Substitutions in a minibinder against a Chloroflexota glycosidase-like protein

The target was a mannosyl-glycoprotein endo-beta-N-acetylglucosamidase-like domain-containing protein from Chloroflexota; the sequence used may represent a single domain.

Target sequence: MIIIFGLIIAWWLTTTTTAAFPFAQSYSVLGKPTISADFINRVLAHYHSPAAGKGQALYDDGVKYGIDPVYALAFFMHESSFGTTGVATATHSLGNIRYSEGYQNYEGYRKYGTWEEGFKDWYWLISDQYVRQWGLTTVDQIIPVYAPSSDNNDVVAYIQAVKNAVDTWRGGTVEIS

Starting binder: MSLKDIIEFLYRIFRFLEDILSRFLKKNDEDDDEPSEDDRRFLRFLSALTVFVLRLIEAAEKAYKREQEDQ

Predicted starting complex, target first:
Amino acid sequence: MIIIFGLIIAWWLTTTTTAAFPFAQSYSVLGKPTISADFINRVLAHYHSPAAGKGQALYDDGVKYGIDPVYALAFFMHESSFGTTGVATATHSLGNIRYSEGYQNYEGYRKYGTWEEGFKDWYWLISDQYVRQWGLTTVDQIIPVYAPSSDNNDVVAYIQAVKNAVDTWRGGTVEIS
Amino acid sequence: MSLKDIIEFLYRIFRFLEDILSRFLKKNDEDDDEPSEDDRRFLRFLSALTVFVLRLIEAAEKAYKREQEDQ
């Protein structure tokens, strides 16, 4: 019964989703930058990030990997408040990426020598693992995998916070309300 | 069934889908090979179901918030 119900929902989604939601933004992470390096620096400075001044590096990696840096900024705000909370001050990782073989390990997280190394690895993870290998491109698709409920995340709130930050910053406003 | 009960039910469905998704992706990440075409088709299906349930939760929470504001 559950399998049949799941098939009916999936069939309904494939036949009606585009017709039912023609105006919904996809919030795909792919694309050219929609915020400038200077704007990124203003956000980082406003929130007292230890990575303040690194906006050009964050921007340039976005261009290199084909990921709009506004999404990197939104993930970093939610994960570590731009490095002001949690393990990020020790790891140089604004995105709190879990440890895997080949990295330094700090309390189960990847640790980098510089903020710039952390930015590059985040873009690599999203562009290569999520987008290229798994085909997950939107925040709705990425966040349930990136920050699952099993890691004590509120996934719905996370998605909404990222979308709100993206919309706010694209509008030219630095402070999230 | 109240709107709050509907939201809780949708979250249970979401967590079930999330668990399946996480287990599937962990299994594929541990392999040396990249995902097969069959794996990508199943992932696309599972991701679409998960996103649909997330959209239902968002709509239900928005409706619940409006209901609270009208009181």

The site lay mainly on target helices and loops between Q129 and K163. It combined nonpolar side chains (W134, V145, V155, V156, I159) with polar and charged ones (R132, Q133, D140, S149). The 71-residue binder approached it with two helices and their connecting loop.

All structures and effects on binding were computed, and none was measured. Each step was compared with the parent sequence, the best design up to that point. Residues belong to the binder unless labelled as the target's.

Step 1. E34N replaced a loop glutamate that formed a salt bridge with target R132 and lay against Q133, while V51F enlarged a helix 2 residue resting on target D140 and Q141. In the prediction, the pair seemed to diminish affinity greatly, and it was discarded. No reliable binding pose emerged. Crowding by the phenyl ring or loss of the charge pair may have been responsible.

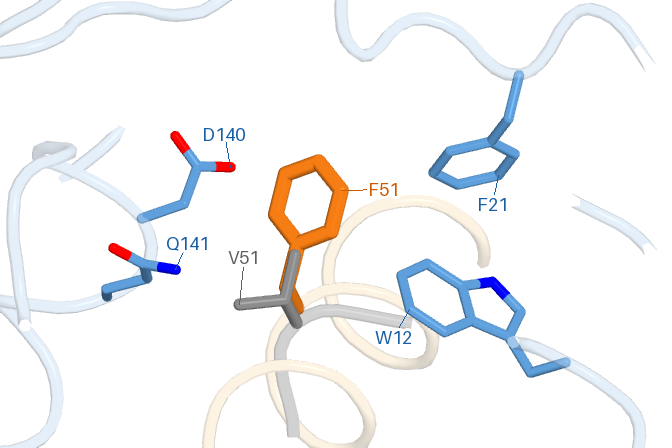
V51F beside target D140 and Q141, with the old side chain gray, the new one orange and target residues blue. Each close-up shows one of several predicted models, with close polar atoms joined by dashes; the description keeps to bonds found in a majority of the models.

Step 2. F14L altered a helix 1 contact with target V155, and D32G a loop residue with no consistent partner. Probably, these substitutions left the modelled binder holding the target less tightly, and the parent sequence stood. L14 only grazed target S149. The binder moved, gaining contacts through R40 and R44 but losing packing at Y11 and E18. Either the smaller side chain or a looser loop could have caused the shift.

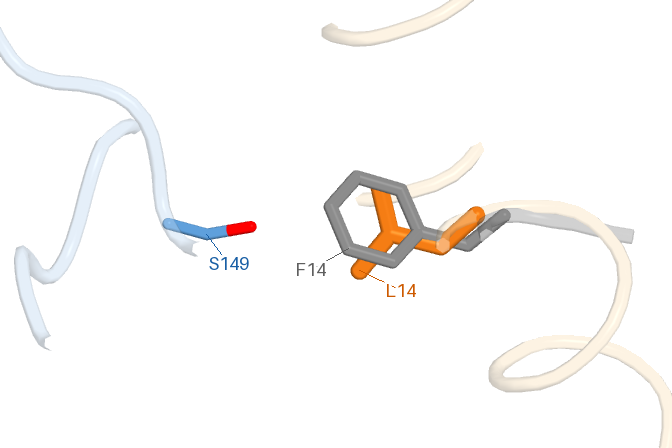
F14L near target S149, with the two binders superimposed.

Step 3. L25V shortened a residue touching target W134 and V145, E34H removed the charge paired with target R132, and F52Y changed a residue without a stable contact. The variant showed much poorer predicted binding and was dropped. In a shifted pose, V25 kept only target V145, H34 scarcely reached target Q133, and Y52 met target L13. Reduced coverage of the tryptophan was one plausible cause.

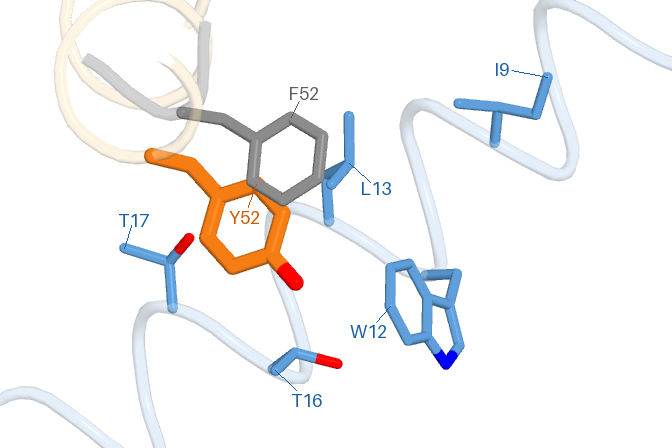
F52Y near target W12, L13 and T16.

Step 4. P35A changed the loop proline lying on target Q133, and L54I reshaped the helix 2 contact with target I159. Together they seemed to reduce computed affinity sharply, and neither was retained. The variant had no dependable pose. Proline restricts the backbone, so its removal may have loosened the loop, although the two effects were not separated.

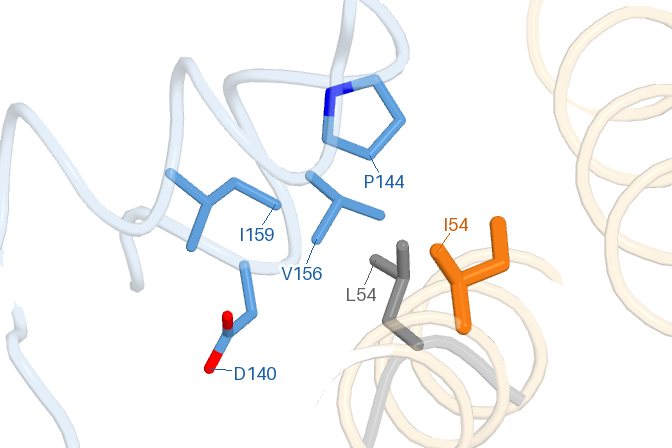
L54I near target P144, V156 and I159, with the two binders superimposed.

Step 5. R40M replaced an arginine that brushed target Q133, and L54E put an acid at the contact with target I159. The binder was predicted to hold the target far less tightly, so the parent sequence remained. Again, no pose was trustworthy. A carboxylate would probably be ill suited to a nonpolar patch bordered by the acidic target D140.

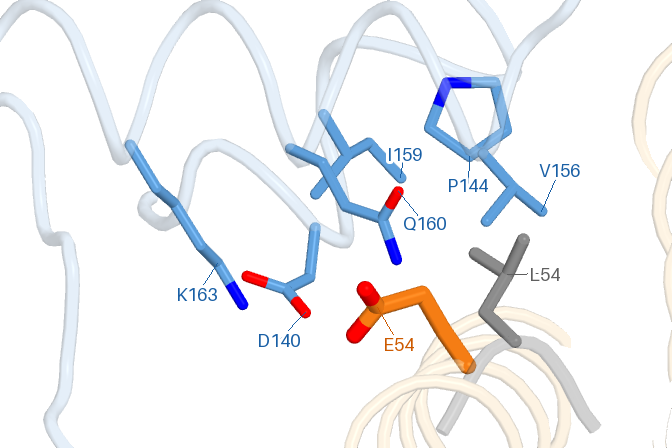
L54E among target D140, V156, I159 and K163.

Step 6. L43I and L54I exchanged leucines for their isomer at the contacts with target W134 and I159, respectively. This variant showed better predicted binding and became the parent sequence. Both isoleucines kept the same partners, so the contacts did not explain the gain, though a subtly better fit was possible. The tolerance of I54 here pointed toward P35A as the liability in step 4.

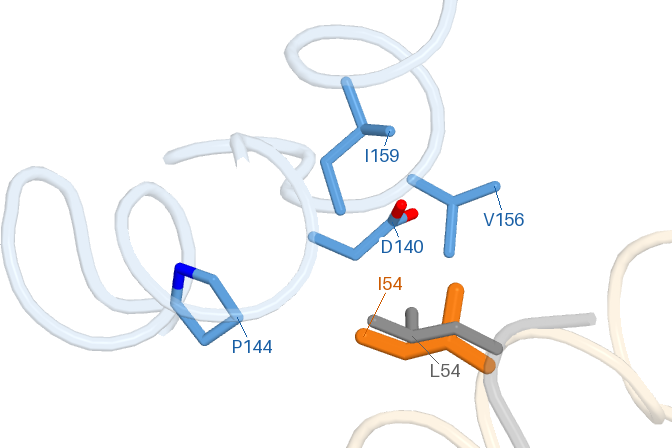
L54I beside target P144, V156 and I159.

Step 7. E34M removed the acid paired with target R132, and F45Y modified a residue with no persistent contact. The pair seemed to leave predicted affinity essentially intact and was not adopted. M34 lay along target R132 and Q133, while Y45 found no partner. The salt bridge thus appeared dispensable when a long side chain covered the same surface.

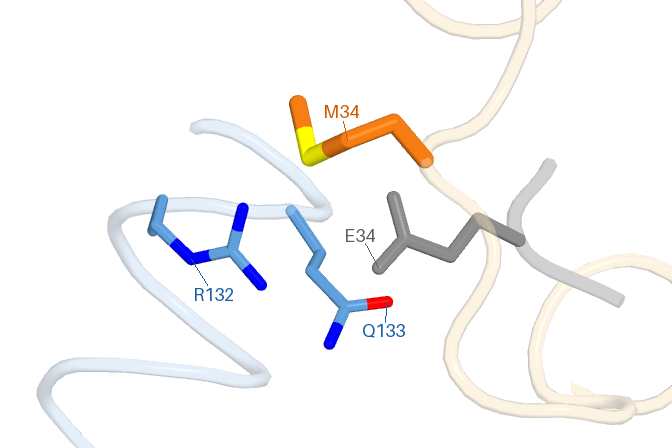
E34M beside target R132 and Q133.

Step 8. R55T replaced an arginine that paired with target D140 while lying near the like-charged K163; L3N and A59I changed residues without lasting contacts. Probably, the set left the modelled binder attached far less tightly, and it was rejected. None of the new residues engaged the target steadily, the pose moved, and E34 lost its packing on target Q133. The missing D140 salt bridge was the most direct explanation, though it was not isolated.

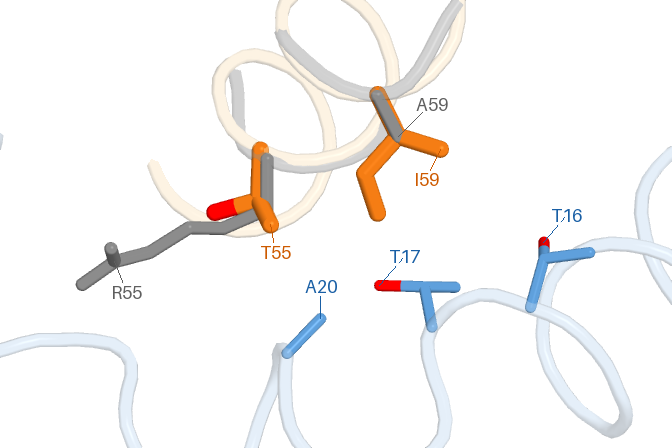
R55T and A59I with target T16, T17 and A20, the two binders superimposed.

Step 9. L21F enlarged a contact with target V145, L25A trimmed the residue spanning target W134 and V145, and R40K altered a marginal contact with target Q133. The variant showed much poorer computed binding and was set aside. The binder shifted, with F21 still on target V145, A25 on W134 alone, and K40 still marginal. As in step 3, a smaller residue at position 25 reached only one of leucine's two partners, suggesting that length mattered.

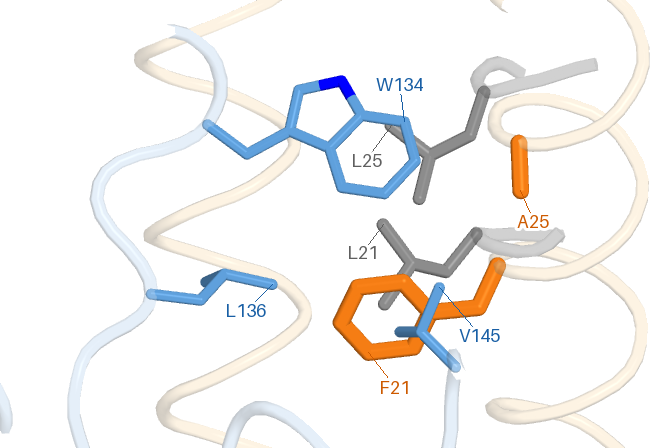
L21F and L25A near target W134, L136 and V145.

Step 10. I6L changed a residue away from the interface, and R15E reversed a charge that skimmed target S149. They seemed to leave modelled affinity about the same, and the parent sequence was kept. The pose moved, but L6 remained free of the target and E15 peripheral, which probably explained the tolerance.

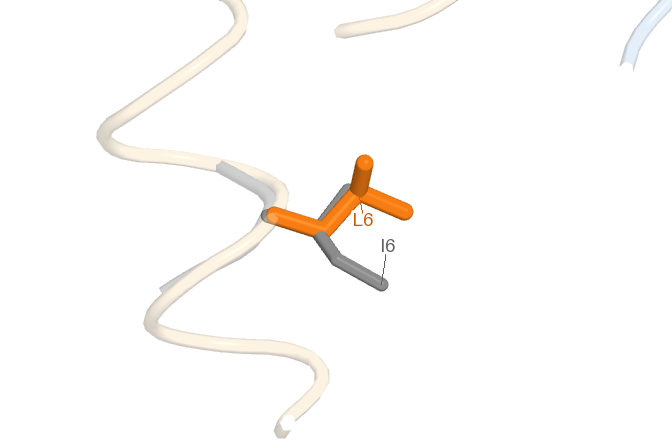
I6L with the two binders superimposed and no target residue close enough to draw.

Step 11. E18Y replaced a glutamate that packed against target P148 and S149 and hydrogen-bonded to the serine's side chain and backbone. A48L changed a residue with no regular partner, and I54N the contact with target I159. The binder was expected to hold the target far less tightly, and the set was abandoned. No credible pose was found. A bulky ring at the serine loop and a polar amide on the nonpolar patch were both plausible causes.

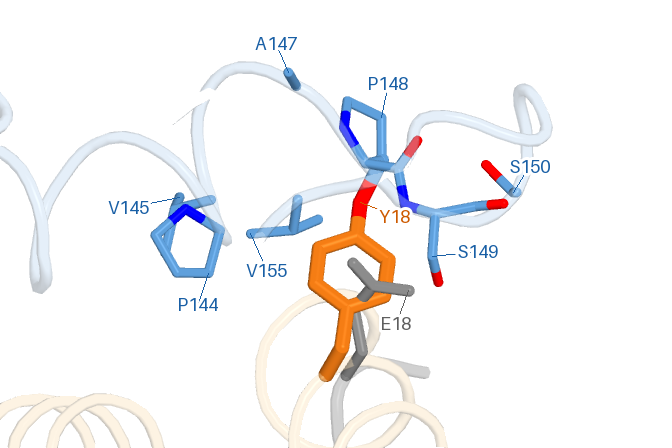
E18Y near target P148, S149 and S150.

Step 12. Y11K and F14L replaced aromatic residues on target V156 and V155, respectively, and D29Q lengthened a residue that barely reached target Q129. The variant showed better predicted binding and became the parent sequence. K11 left the interface, L14 held target V155, and R15 settled against target S149. Q29 hydrogen-bonded to target Q129 and packed against it and W134. The longer, neutral amide may have supplied the gain, though the substitutions were not separated. Unlike in step 2, F14L was accommodated.

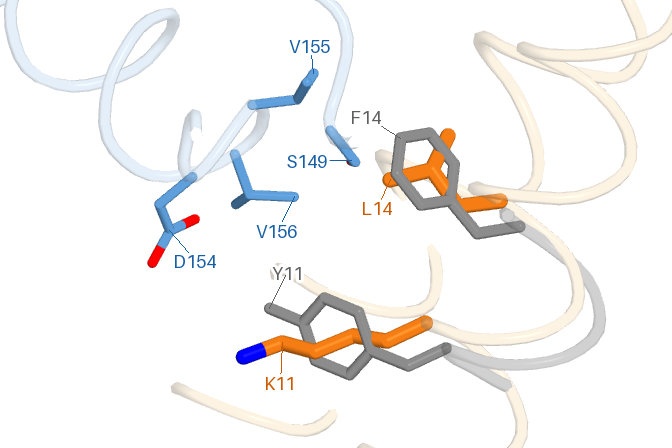
Y11K and F14L near target S149, V155 and V156.

Step 13. I57V shortened a contact with target V156, and E61Q neutralized a residue at the fringe of target V156 and Q160. Predicted affinity seemed largely intact, and the parent sequence stayed. Both residues kept their partners, as might be expected of conservative changes. Elsewhere, R40 gained a hydrogen bond to the backbone of target R132, while L14 lost target V155.

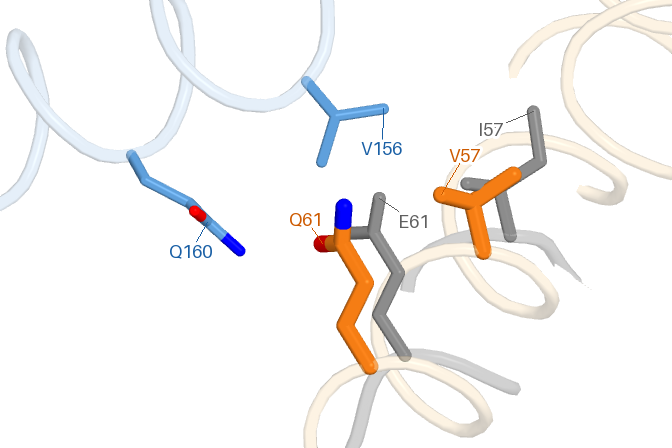
I57V and E61Q beside target V156 and Q160.

Step 14. S22L and F24E changed helix 1 residues that had no sustained contacts. Probably, they left the modelled binder holding about as tightly, and they were not carried forward. L22 reached target V145 and P148, while E24 remained unengaged. The added packing may have been offset by loss of the hydrogen bond from N28 to target W134 and of Q29's packing on target Q129.

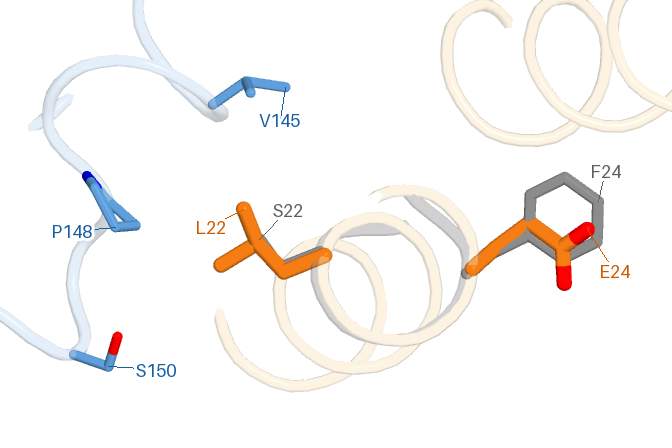
S22L and F24E with target V145, P148 and S150.

Step 15. R44A changed a residue without a steady partner, S47N one that grazed target L136 and Q141, and E58M an acid close to target D140. The variant showed essentially unchanged predicted binding and was not kept. N47 packed on both partners and hydrogen-bonded to the backbone of target Q141, and M58 covered target V156 and I159. Although L14 lost target V155, the contacts did not readily explain why these additions brought no gain.

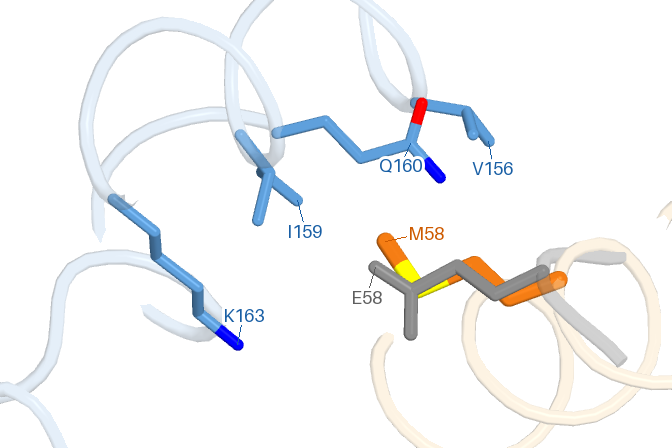
E58M near target V156, I159 and K163.

Step 16. Q29S shortened the residue engaging target Q129 and W134, I43F enlarged another contact with target W134, and L49M altered one with target L7. They seemed to leave computed affinity nearly intact, and the parent sequence was retained. S29 hardly reached target Q129 and M49 disengaged, but F43 spanned target W134 and L136, and F24 also met W134. The extra aromatic packing may have compensated for the losses.

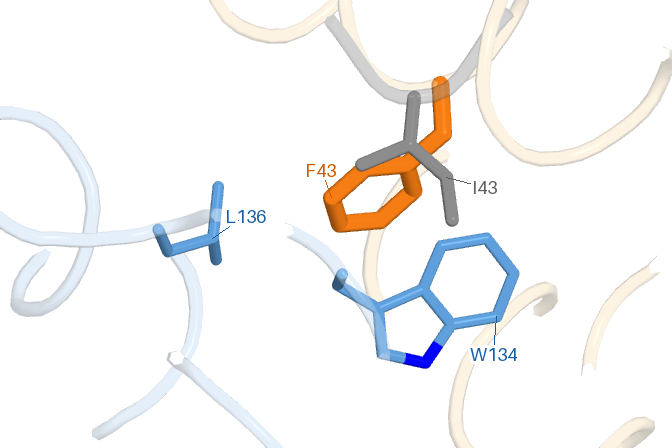
I43F beside target W134 and L136.

Step 17. E18L removed the group hydrogen-bonding to target S149, E34H the charge paired with target R132, and F45L a ring now resting on target W11. The binder was predicted to hold the target less tightly, and the variant was discarded. In a displaced pose, L18 lay on target P144, H34 hydrogen-bonded to target Q133, and L45 lost contact. L14 and R15 also lost their packing, suggesting that E18 had helped to position helix 1.

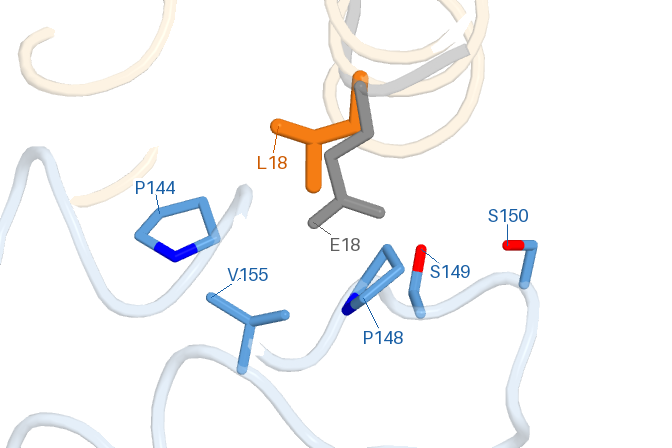
E18L near target P144, P148 and S149.

The best design was that of step 12, carrying Y11K, F14L, D29Q, L43I and L54I. Its predicted binding was far better than that of the starting binder, and its interface was modelled with confidence.

Final binder: MSLKDIIEFLKRILRFLEDILSRFLKKNQEDDDEPSEDDRRFIRFLSALTVFVIRLIEAAEKAYKREQEDQ

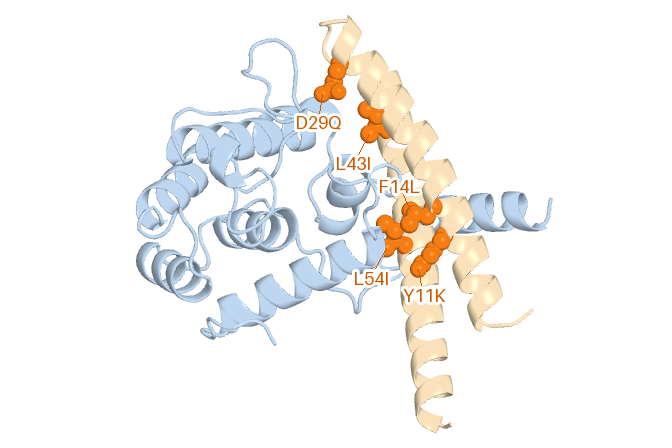
The final complex, with the target pale blue, the binder pale orange and side chains that differ from the start as orange spheres.

The predictions favored aliphatic side chains over the target's nonpolar patches: L21 and a full-length L25 at target V145 and W134, I43 at target W134, and I54 at target I159. Around these, they favored E18 hydrogen-bonding to target S149, R55 pairing with target D140, and glutamine at position 29, whose contacts with target Q129 and W134 appeared replaceable. The loop fared best with P35 and a long, flexible residue, glutamate or methionine, at position 34. Extra peripheral contacts did not ensure a gain.

Because substitutions were always combined, individual assignments remained inferences. On that basis, the predictions argued against shortening position 25, making position 54 polar or charged, placing a bulky ring at position 51, and replacing E18, P35 or R55.